Fitting a minibinder to a NUDIX domain protein

A site that mixes charged side chains, exposed aromatic rings and bare stretches of backbone poses an awkward chemical problem. A binder must cover the nonpolar surfaces while finding a partner for each polar group that it takes away from water. Here such a site belonged to a NUDIX domain-containing protein from Hyphomicrobiales, and the binder was a helical miniprotein of 67 residues. All structures and binding effects were model predictions, and experiments might show something different.

Target sequence: MNARYAIFGVFHRTLGQRFLRWKRSLTLGARVAVIDSQGRFLLVKQSYAPGWLFPGGGVEFGETCEQAALRELHEEAEVTPTGPLVLHGVFSNHTKFPGDHLVIYTLREFAWNGFTPTREIVAAEFFAPDSLPDDTMGSTRRRIDEILGKTARSADW

Starting binder: DDDDDDDDDERDYIDRLAKQISRSNAASALAAIISGDASDDDVREVEQFFQNLFKLIEALVRRAARQ

Co-folded model of the target and the binder:
Amino acid sequence: MNARYAIFGVFHRTLGQRFLRWKRSLTLGARVAVIDSQGRFLLVKQSYAPGWLFPGGGVEFGETCEQAALRELHEEAEVTPTGPLVLHGVFSNHTKFPGDHLVIYTLREFAWNGFTPTREIVAAEFFAPDSLPDDTMGSTRRRIDEILGKTARSADW
Amino acid sequence: DDDDDDDDDERDYIDRLAKQISRSNAASALAAIISGDASDDDVREVEQFFQNLFKLIEALVRRAARQ
């Protein structure tokens, strides 16, 4: 690729058209509800973000949603799947961030030998659904209620 | 309750964007573009980095404006 052409590509004649292209791009998050034999859910806590949430992250260029979920599960929680990721749902975050969607899987068969804190992830712990930390994210609570059959699965995050 | 839900959605979104940006290979992909060795994947890597950065900045500015 010619470097001069790449530079000129960045300076499109109509900045409005470049802005619209970037604004219209979609983003995907993939997260995993890891559920143990006692019905407890694995949550993680990040060093620089408040609250407890499911392990996961953004889907990167060149990977499937499932590949992203597996990568994040290993990186954030050191969980080794021994059974399938099962799709729980796809959720739109459109009311806050147009174009953003989240994919949630469940995982019920896995090996876990504990967690080694890192600079990014300071804690990983299983919580019973009736004993979630007070600062558990609301979207996480909504997914748990759906998985437990207490509420119907939402289309919105 | 509703304020907690709004904050949670924003935190999840900001967190995902920040992690994608910090893990990006955009610097090596840009170097490949400059040297003339870039693949289509290198070009898409640089585009995704800037798209994520723009979205992260927009989200942070929105949060700051809600004071």
């Amino acid at each position: 690729m010619n470097a001069r052409y790449a530079i000129f590509g960045v300076f499109h004649r109509t900045l409005g058209q470049r802005f619209l292209r970037w604004k219209r791009s979609l983003t995907l998050g993939a997260r995993v509800a890891v559920i143990d034999s006692q019905g407890r859910f694995l949550l993680v806590k990040q060093s620089y973000a408040p609250g407890w949430l499911f392990p996961g992250g953004g889907v990167e260029f060149g990977e499937t949603c499932e590949q992203a979920a597996l990568r994040e599960l290993h990186e954030e929680a050191e969980v080794t799947p021994t059974g399938p990721l099962v799709l729980h749902g796809v959720f739109s975050n459109h009311t806050k961030f147009p174009g953003d969607h989240l994919v949630i899987y469940t995982l019920r068969e896995f090996a876990w030998n504990g967690f080694t804190p890192t600079r990014e992830i300071v804690a990983a712990e299983f919580f019973a659904p009736d004993s979630l930390p007070d600062d558990t994210m609301g979207s996480t609570r909504r997914r748990i209620d759906e998985i437990l059959g207490k509420t119907a699965r939402s289309a919105d995050w | 309750d509703d304020d907690d839900d709004d904050d949670d959605d924003e935190r999840d979104y900001i967190d995902r964007l920040a992690k994608q940006i910090s893990r990006s290979n955009a610097a090596s992909a840009l170097a490949a573009i400059i040297s003339g060795d870039a693949s289509d994947d290198d070009v898409r890597e640089v585009e995704q980095f800037f798209q994520n950065l723009f979205k992260l900045i927009e989200a942070l500015v929105r949060r700051a404006a809600r004071q």

Each trial made one or more replacements in the template, meaning the best binder up to that point, and was judged against it. Target residues are labelled as such, and all others are the binder's.

In trial 1, the p.Asp9Glu variant was built from the starting design and was predicted to be the stronger binder. The starting design could not be placed reliably on the target. In the variant, Glu9 on helix 1 lay against target Met137 and hydrogen bonded to target Ser139 and Trp157. Glutamate reaches one methylene farther than aspartate, which may have brought these partners within range. This variant became the template.

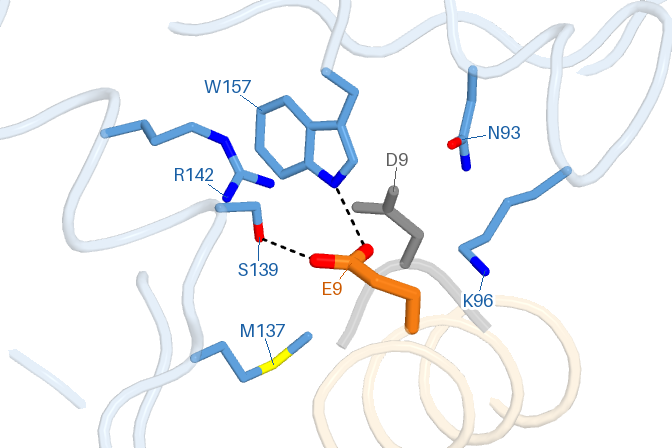
The p.Asp9Glu site, with the old side chain gray, the new one orange and target residues, including Met137, Ser139 and Trp157, blue. The close-ups each come from a single predicted structure, whose polar contacts are dashed; the text goes by what most predictions agree on, which may be fewer bonds.

Carrying p.Glu9Asn + p.Ala38Lys, the binder of trial 2 was predicted to bind much like the template. Asn9 gave up the glutamate's hydrogen bonds, but touched target Trp157 and bonded through backbone to target Asn93. Loop position 38 had no lasting contact in either form. Elsewhere, Asp6 lost its salt bridge to target Lys96, while Asp8 and Arg11 gained hydrogen bonds to the target backbone. Gains and losses may have cancelled, and the template stood.

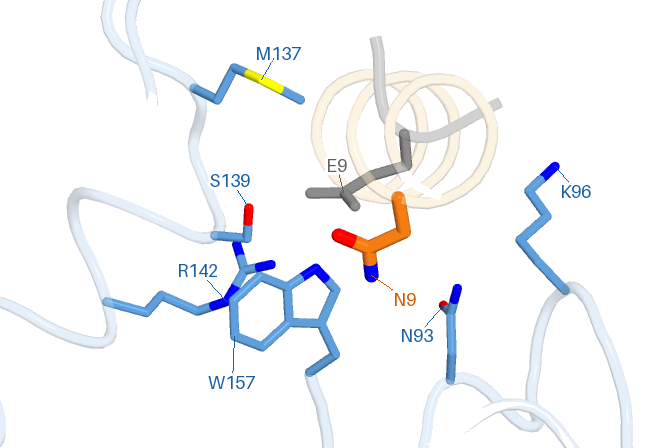
The p.Glu9Asn site with target Asn93, Met137, Ser139 and Trp157.

For p.Asp15His, in trial 3, the prediction was improved binding. Asp15 on helix 1 had hydrogen bonded to target Gln46. Histidine instead bonded to target Tyr48 and rested against both that ring and target Glu120, while Asp12 took over the bond to target Gln46. An imidazole offers a flat surface as well as polar atoms, and it probably suited a neighbouring glutamate better than a carboxylate did. His15 was carried forward.

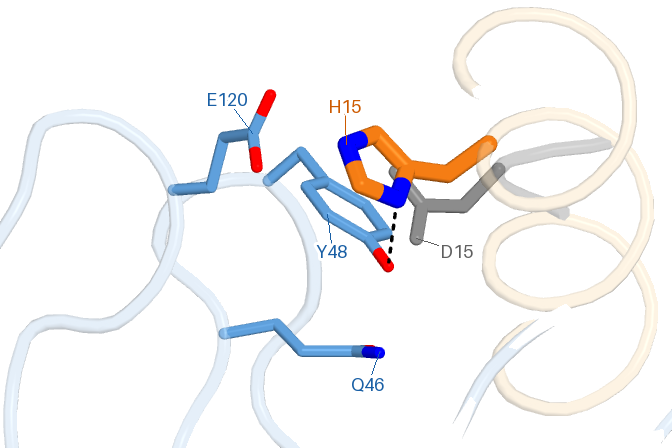
The p.Asp15His site with target Gln46, Tyr48 and Glu120.

Relative to the template, p.Asp12Ile + p.Asp41Tyr + p.Glu45Arg + p.Lys55His made a better predicted binder in trial 4. Position 12 traded a salt bridge to target Arg31 and a hydrogen bond to target Gln46 for nonpolar contact with target Leu53 and Met137. On helix 3, Tyr41 met target Phe61 and Arg45 grazed it, where neither acid had held a contact. Lys55 had bonded to the backbone of target Lys23, Ser25 and Pro98; His55 bonded to that of target Trp22 and Ser25, and to the serine's side chain. Arg16 also gained a hydrogen bond to target Thr27. Covering more nonpolar surface was a plausible cause, although no single replacement could be credited. All four were kept.

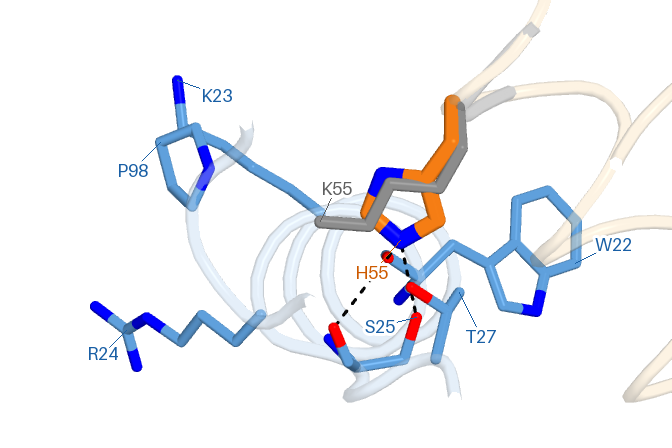
The p.Lys55His site with target Trp22, Lys23, Ser25 and Pro98.

In trial 5, the p.Arg11Lys + p.Arg16Ala change seemed to hurt modelled binding. Lys11 touched target Ala49 just as arginine had. Arg16, also on helix 1, had stretched across target Gly29, Gly57 and Gly58, bonded to target Thr27 and formed a salt bridge with target Asp100. Alanine did none of this, and Glu47 also lost its bond to target Trp22. Glycines leave backbone exposed for a flat guanidinium group to lie on, so position 16 was the likelier source of the loss. The variant was dropped.

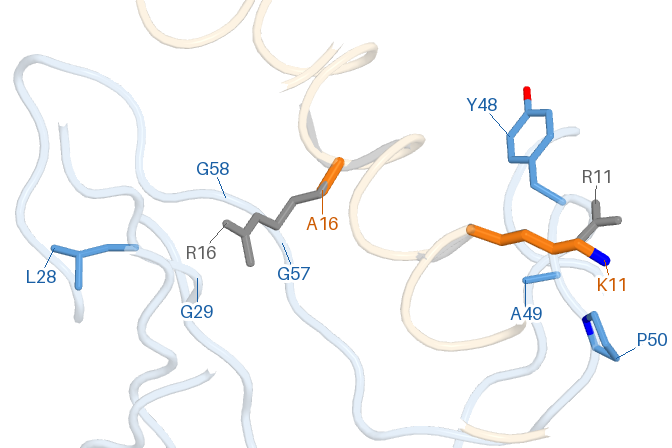
The p.Arg11Lys + p.Arg16Ala sites with target Gly29, Ala49, Gly57 and Gly58.

The p.Glu9Asp + p.Arg16Lys + p.Lys19Arg + p.Tyr41Ala variant of trial 6 was built from the same template and was predicted to be the weaker binder by far. It had no dependable position on the target, so its contacts could not explain the result. The replacements affected Glu9 and Arg16, the ring covering target Phe61, and Lys19, which had paired with target Glu72, Glu75, Glu76 and Glu120. Every charge was conserved, yet that did not preserve the modelled interface. The template was retained.

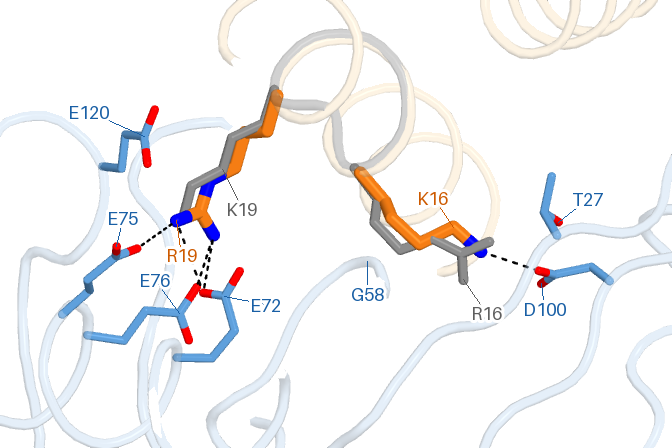
The p.Arg16Lys + p.Lys19Arg sites with target Glu72, Glu75, Glu76, Asp100 and Glu120.

With p.Gln51Ser, the binder of trial 7 was expected to bind about as well as the template. Gln51 on helix 3 had touched target Trp22 and Ser25, whereas serine reached only the tryptophan. The additional contact apparently mattered little, and Gln51 stayed.

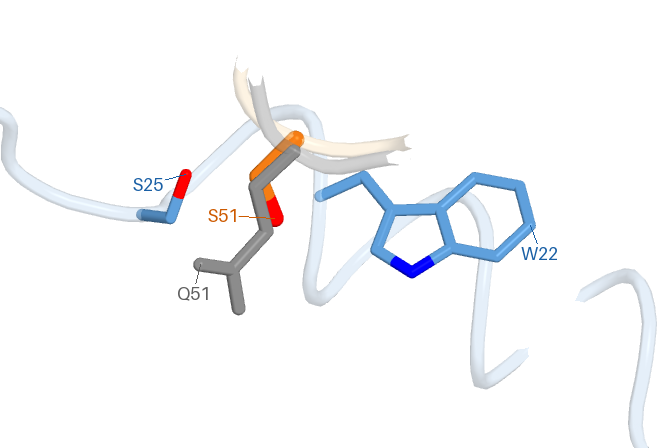
The p.Gln51Ser site with target Trp22 and Ser25.

Trial 8 introduced p.Asp8Ala + p.Phe54Tyr, and computed binding improved. Ala8 sat against target Pro50 and Met137 as aspartate had, but without bringing a charge to that nonpolar patch. Tyr54 on helix 3 kept the phenylalanine's contacts with target Trp22 and Lys23 and extended to target Phe19. Either a lower cost of shedding water or broader aromatic contact could have accounted for the gain. Both replacements entered the template.

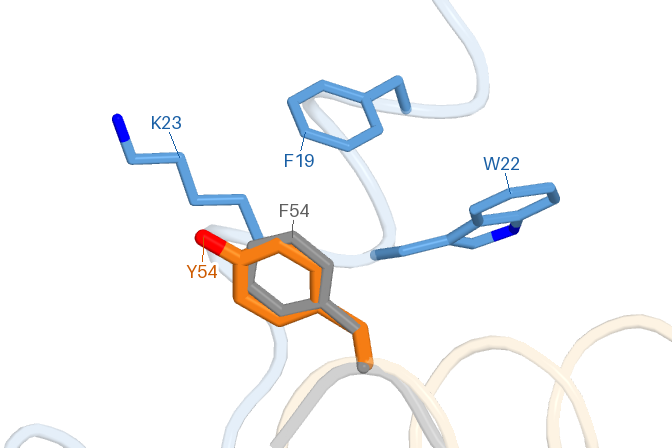
The p.Phe54Tyr site with target Phe19, Trp22 and Lys23.

Compared with this template, p.Glu10Met + p.Gln48Met gave an equivalent predicted binder in trial 9. Met10 leaned on target Phe97 as glutamate had. Met48 stayed against target Phe61 but lost the glutamine's hydrogen bond to its backbone, and Gln20 picked up contact with target Glu60. The methylenes of the polar side chains may already have covered these rings adequately. Neither methionine was kept.

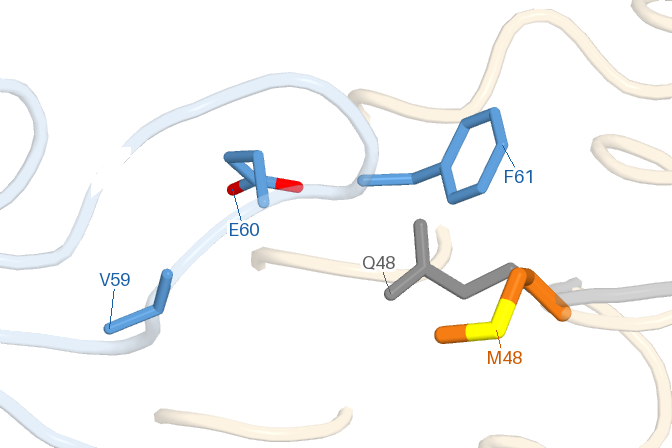
The p.Gln48Met site with target Val59, Glu60 and Phe61.

In trial 10, p.Glu9Asp seemed to do nothing to predicted binding. The shorter acid let go of target Met137, Ser139 and Trp157 and formed a salt bridge with target Lys96, which perhaps compensated. This reversed the replacement of trial 1 without reversing its benefit, suggesting that a more developed interface depended less on this position. Glu9 remained.

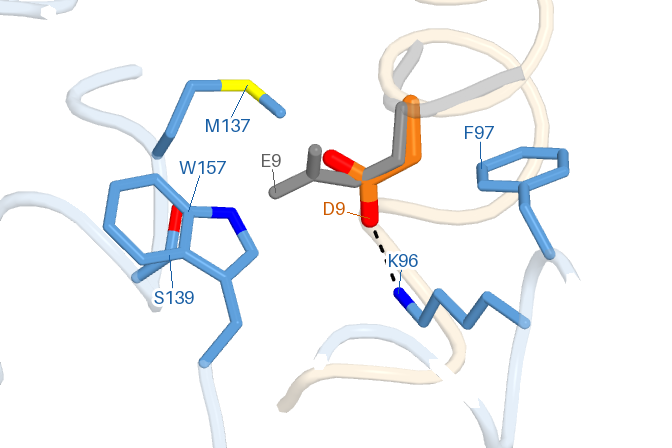
The p.Glu9Asp site with target Lys96, Met137, Ser139 and Trp157.

The p.Asn52Asp variant of trial 11 was predicted to be neither stronger nor weaker than the template. Asn52 on helix 3 had only brushed target Thr27, and aspartate held no contact. Some contacts elsewhere lapsed, including Ile12 with target Leu53 and the His15 hydrogen bond to target Glu120, and it was unclear why this cost nothing. The replacement was not adopted.

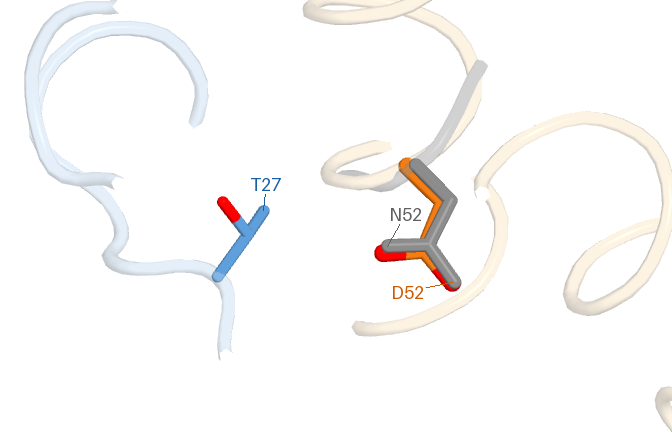
The p.Asn52Asp site with target Thr27.

Carrying p.Lys19Arg, the binder of trial 12 bound like the template in the model. Lys19 on helix 1 had paired with target Glu72, Glu75 and Glu120. Arginine added target Glu76 but approached the like charge of target Arg71, while Arg23 lost its bridge to target Glu72. The acidic cluster appeared to accept either cation, and lysine was retained.

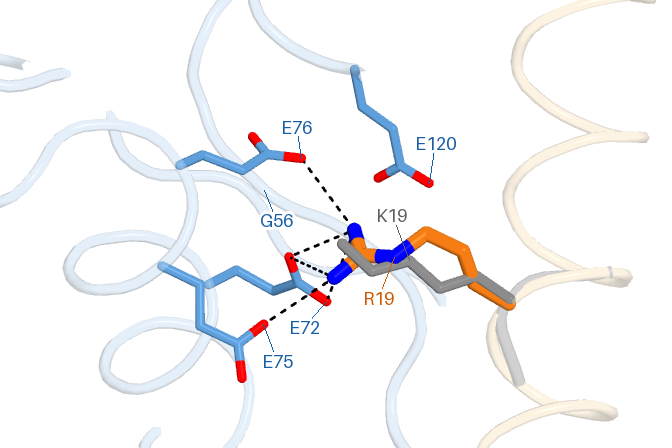
The p.Lys19Arg site with target Glu72, Glu75, Glu76 and Glu120.

For p.Asp2Asn + p.Arg62Phe, in trial 13, predicted binding was unchanged. The Asp2 salt bridge with target Arg142 dwindled to a glancing touch, and Phe62 made nothing in place of the arginine's bond to the backbone of target Lys96. Both positions lay near the binder's ends, where polar contacts are often mobile and compete with water, which may explain their small value. The template stayed as it was.

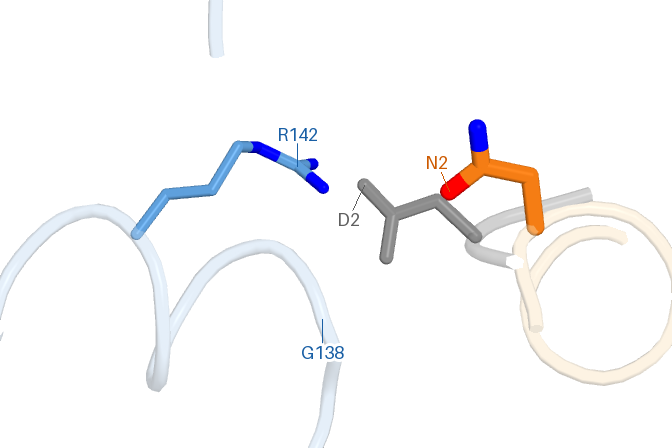
The p.Asp2Asn site with target Gly138 and Arg142.

Relative to the template, p.Arg16Gln + p.Phe50Gln made a poorer predicted binder in trial 14. Gln16 still lay on target Gly57 and Gly58 but lost target Gly29 and the salt bridge to target Asp100. Lys19 also parted from target Glu75. On helix 3, Gln50 stayed against target Trp22 and gained a hydrogen bond to target Arg18. The missing charge at position 16 was a reasonable suspect, though removing the ring at position 50 could have contributed. Both were discarded.

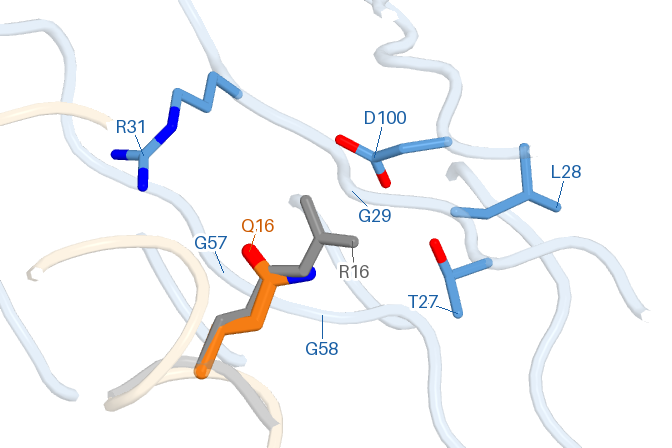
The p.Arg16Gln site with target Gly29, Gly57, Gly58 and Asp100.

In trial 15, the p.Ile12Phe + p.Tyr13Phe + p.Gln51Phe change seemed to hurt predicted binding severely. Each position kept its partners, including target Phe97 and Asp100 at position 13. Phe12 even added target Gln46 and Ala49, and Phe51 added target Thr27. However, the hydrogen bonds from His15 to target Tyr48 and from Glu47 to target Trp22 disappeared, as did contact between Arg23 and target Glu60. Bulky rings may have disturbed the fit, but the contacts did not fully explain so large a loss. The variant was set aside.

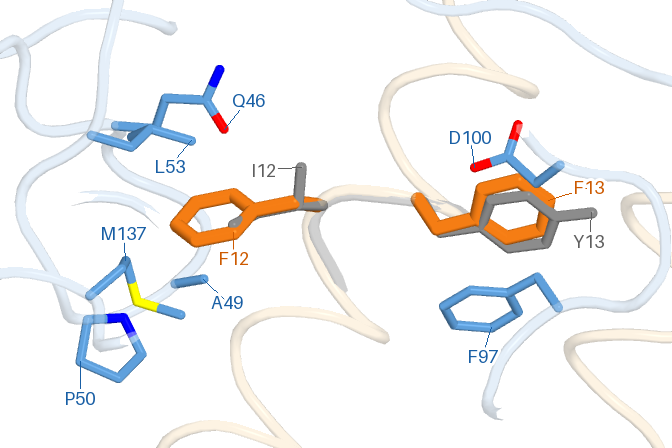
The p.Ile12Phe + p.Tyr13Phe sites with target Gln46, Leu53, Phe97, Asp100 and Met137.

The p.Asp2Gln + p.Arg16Val + p.Arg62Met variant, built in trial 16, was computed to be the weaker binder. Positions 2 and 62 lost their contacts, Val16 touched only target Gly57, and His15 lost its bond to target Tyr48. Since trial 13 had tolerated similar losses at the ends, the evidence pointed to valine, which was short and had no charge to offer target Asp100. The template was left unchanged.

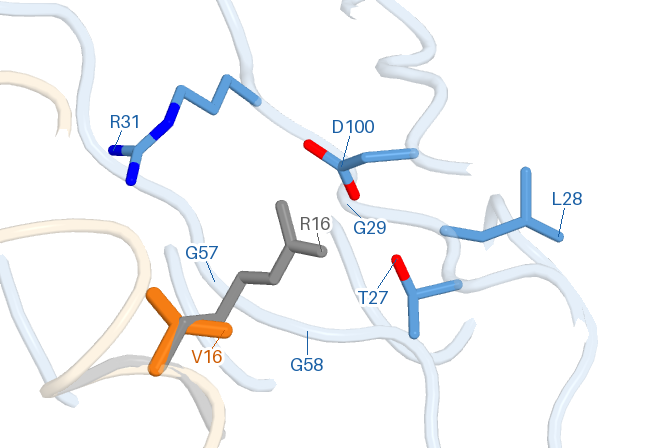
The p.Arg16Val site with target Gly29, Gly57, Gly58 and Asp100.

With p.Arg11Lys alone, the binder of trial 17 was predicted to bind like the template. Either side chain rested on target Ala49, and arginine was kept. Although the template had changed since trial 5, this strengthened the inference that p.Arg16Ala had caused that earlier loss.

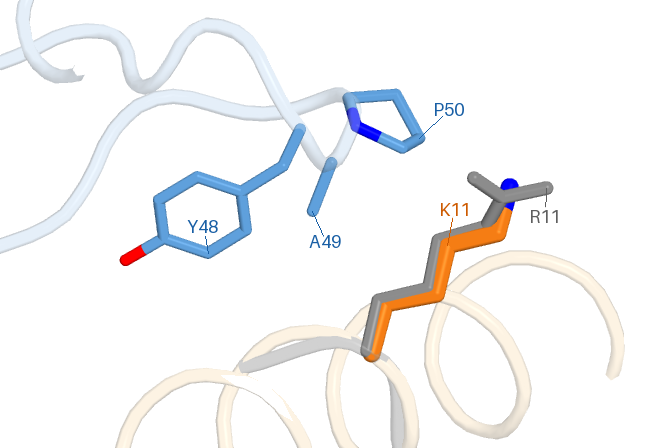
The p.Arg11Lys site with target Tyr48, Ala49 and Pro50.

Trial 18 introduced p.Arg44Gly + p.Gln48Asn + p.Gln51Ser, and predicted binding improved. All three shortened side chains on helix 3. Arg44 had lain on target Phe61 but close to the positive charge of target Arg21; glycine removed that pairing and only skimmed the ring. Asn48 kept contact with target Phe61 without the backbone hydrogen bond, and Ser51 kept target Trp22 but not target Ser25. Serine alone had been neutral on an earlier template, so relief of repulsion was a plausible explanation, though it was never isolated. All three were kept.

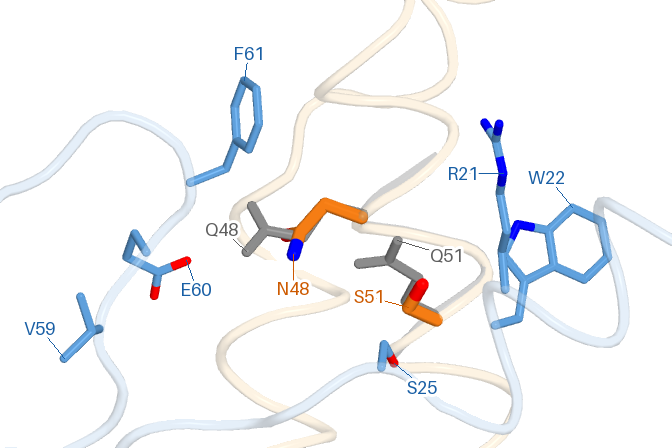
The p.Gln48Asn + p.Gln51Ser sites with target Trp22, Ser25 and Phe61.

That variant was the best overall, with a confidently modelled interface and far better predicted binding than the start. It carried p.Asp8Ala + p.Asp9Glu + p.Asp12Ile + p.Asp15His + p.Asp41Tyr + p.Arg44Gly + p.Glu45Arg + p.Gln48Asn + p.Gln51Ser + p.Phe54Tyr + p.Lys55His.

Final binder: DDDDDDDAEERIYIHRLAKQISRSNAASALAAIISGDASDYDVGRVENFFSNLYHLIEALVRRAARQ

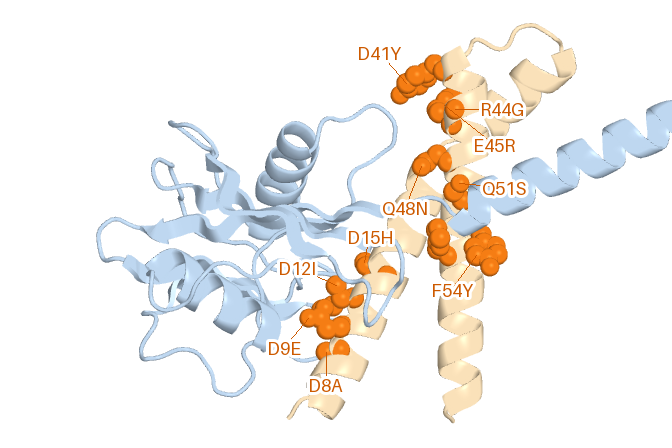
The final complex, with the target pale blue, the binder pale orange and side chains that differ from the start as orange spheres.

The predictions favored an interface carried by helices 1 and 3. On helix 1, the clearest preference was for Arg16, lying across the target's glycines and pairing with target Asp100. Every variant lacking it fared worse, although each had other replacements too. Lysine or arginine suited position 19, which joined Arg23 against the target's glutamate cluster, and histidine was favored over aspartate at position 15, beside target Tyr48 and Glu120. Modest nonpolar side chains at positions 8 and 12 accompanied gains, while Glu9 helped at first and later proved exchangeable.

On helix 3, the favored design met rings with rings: Tyr41 against target Phe61, and Phe50 and Tyr54 around target Trp22, with His55 bonding to the nearby target backbone. Small side chains sufficed at positions 44, 48 and 51. The predictions argued against shortening or neutralizing Arg16, against placing phenylalanine at positions 12, 13 and 51 together and, more tentatively, against a positive charge beside target Arg21.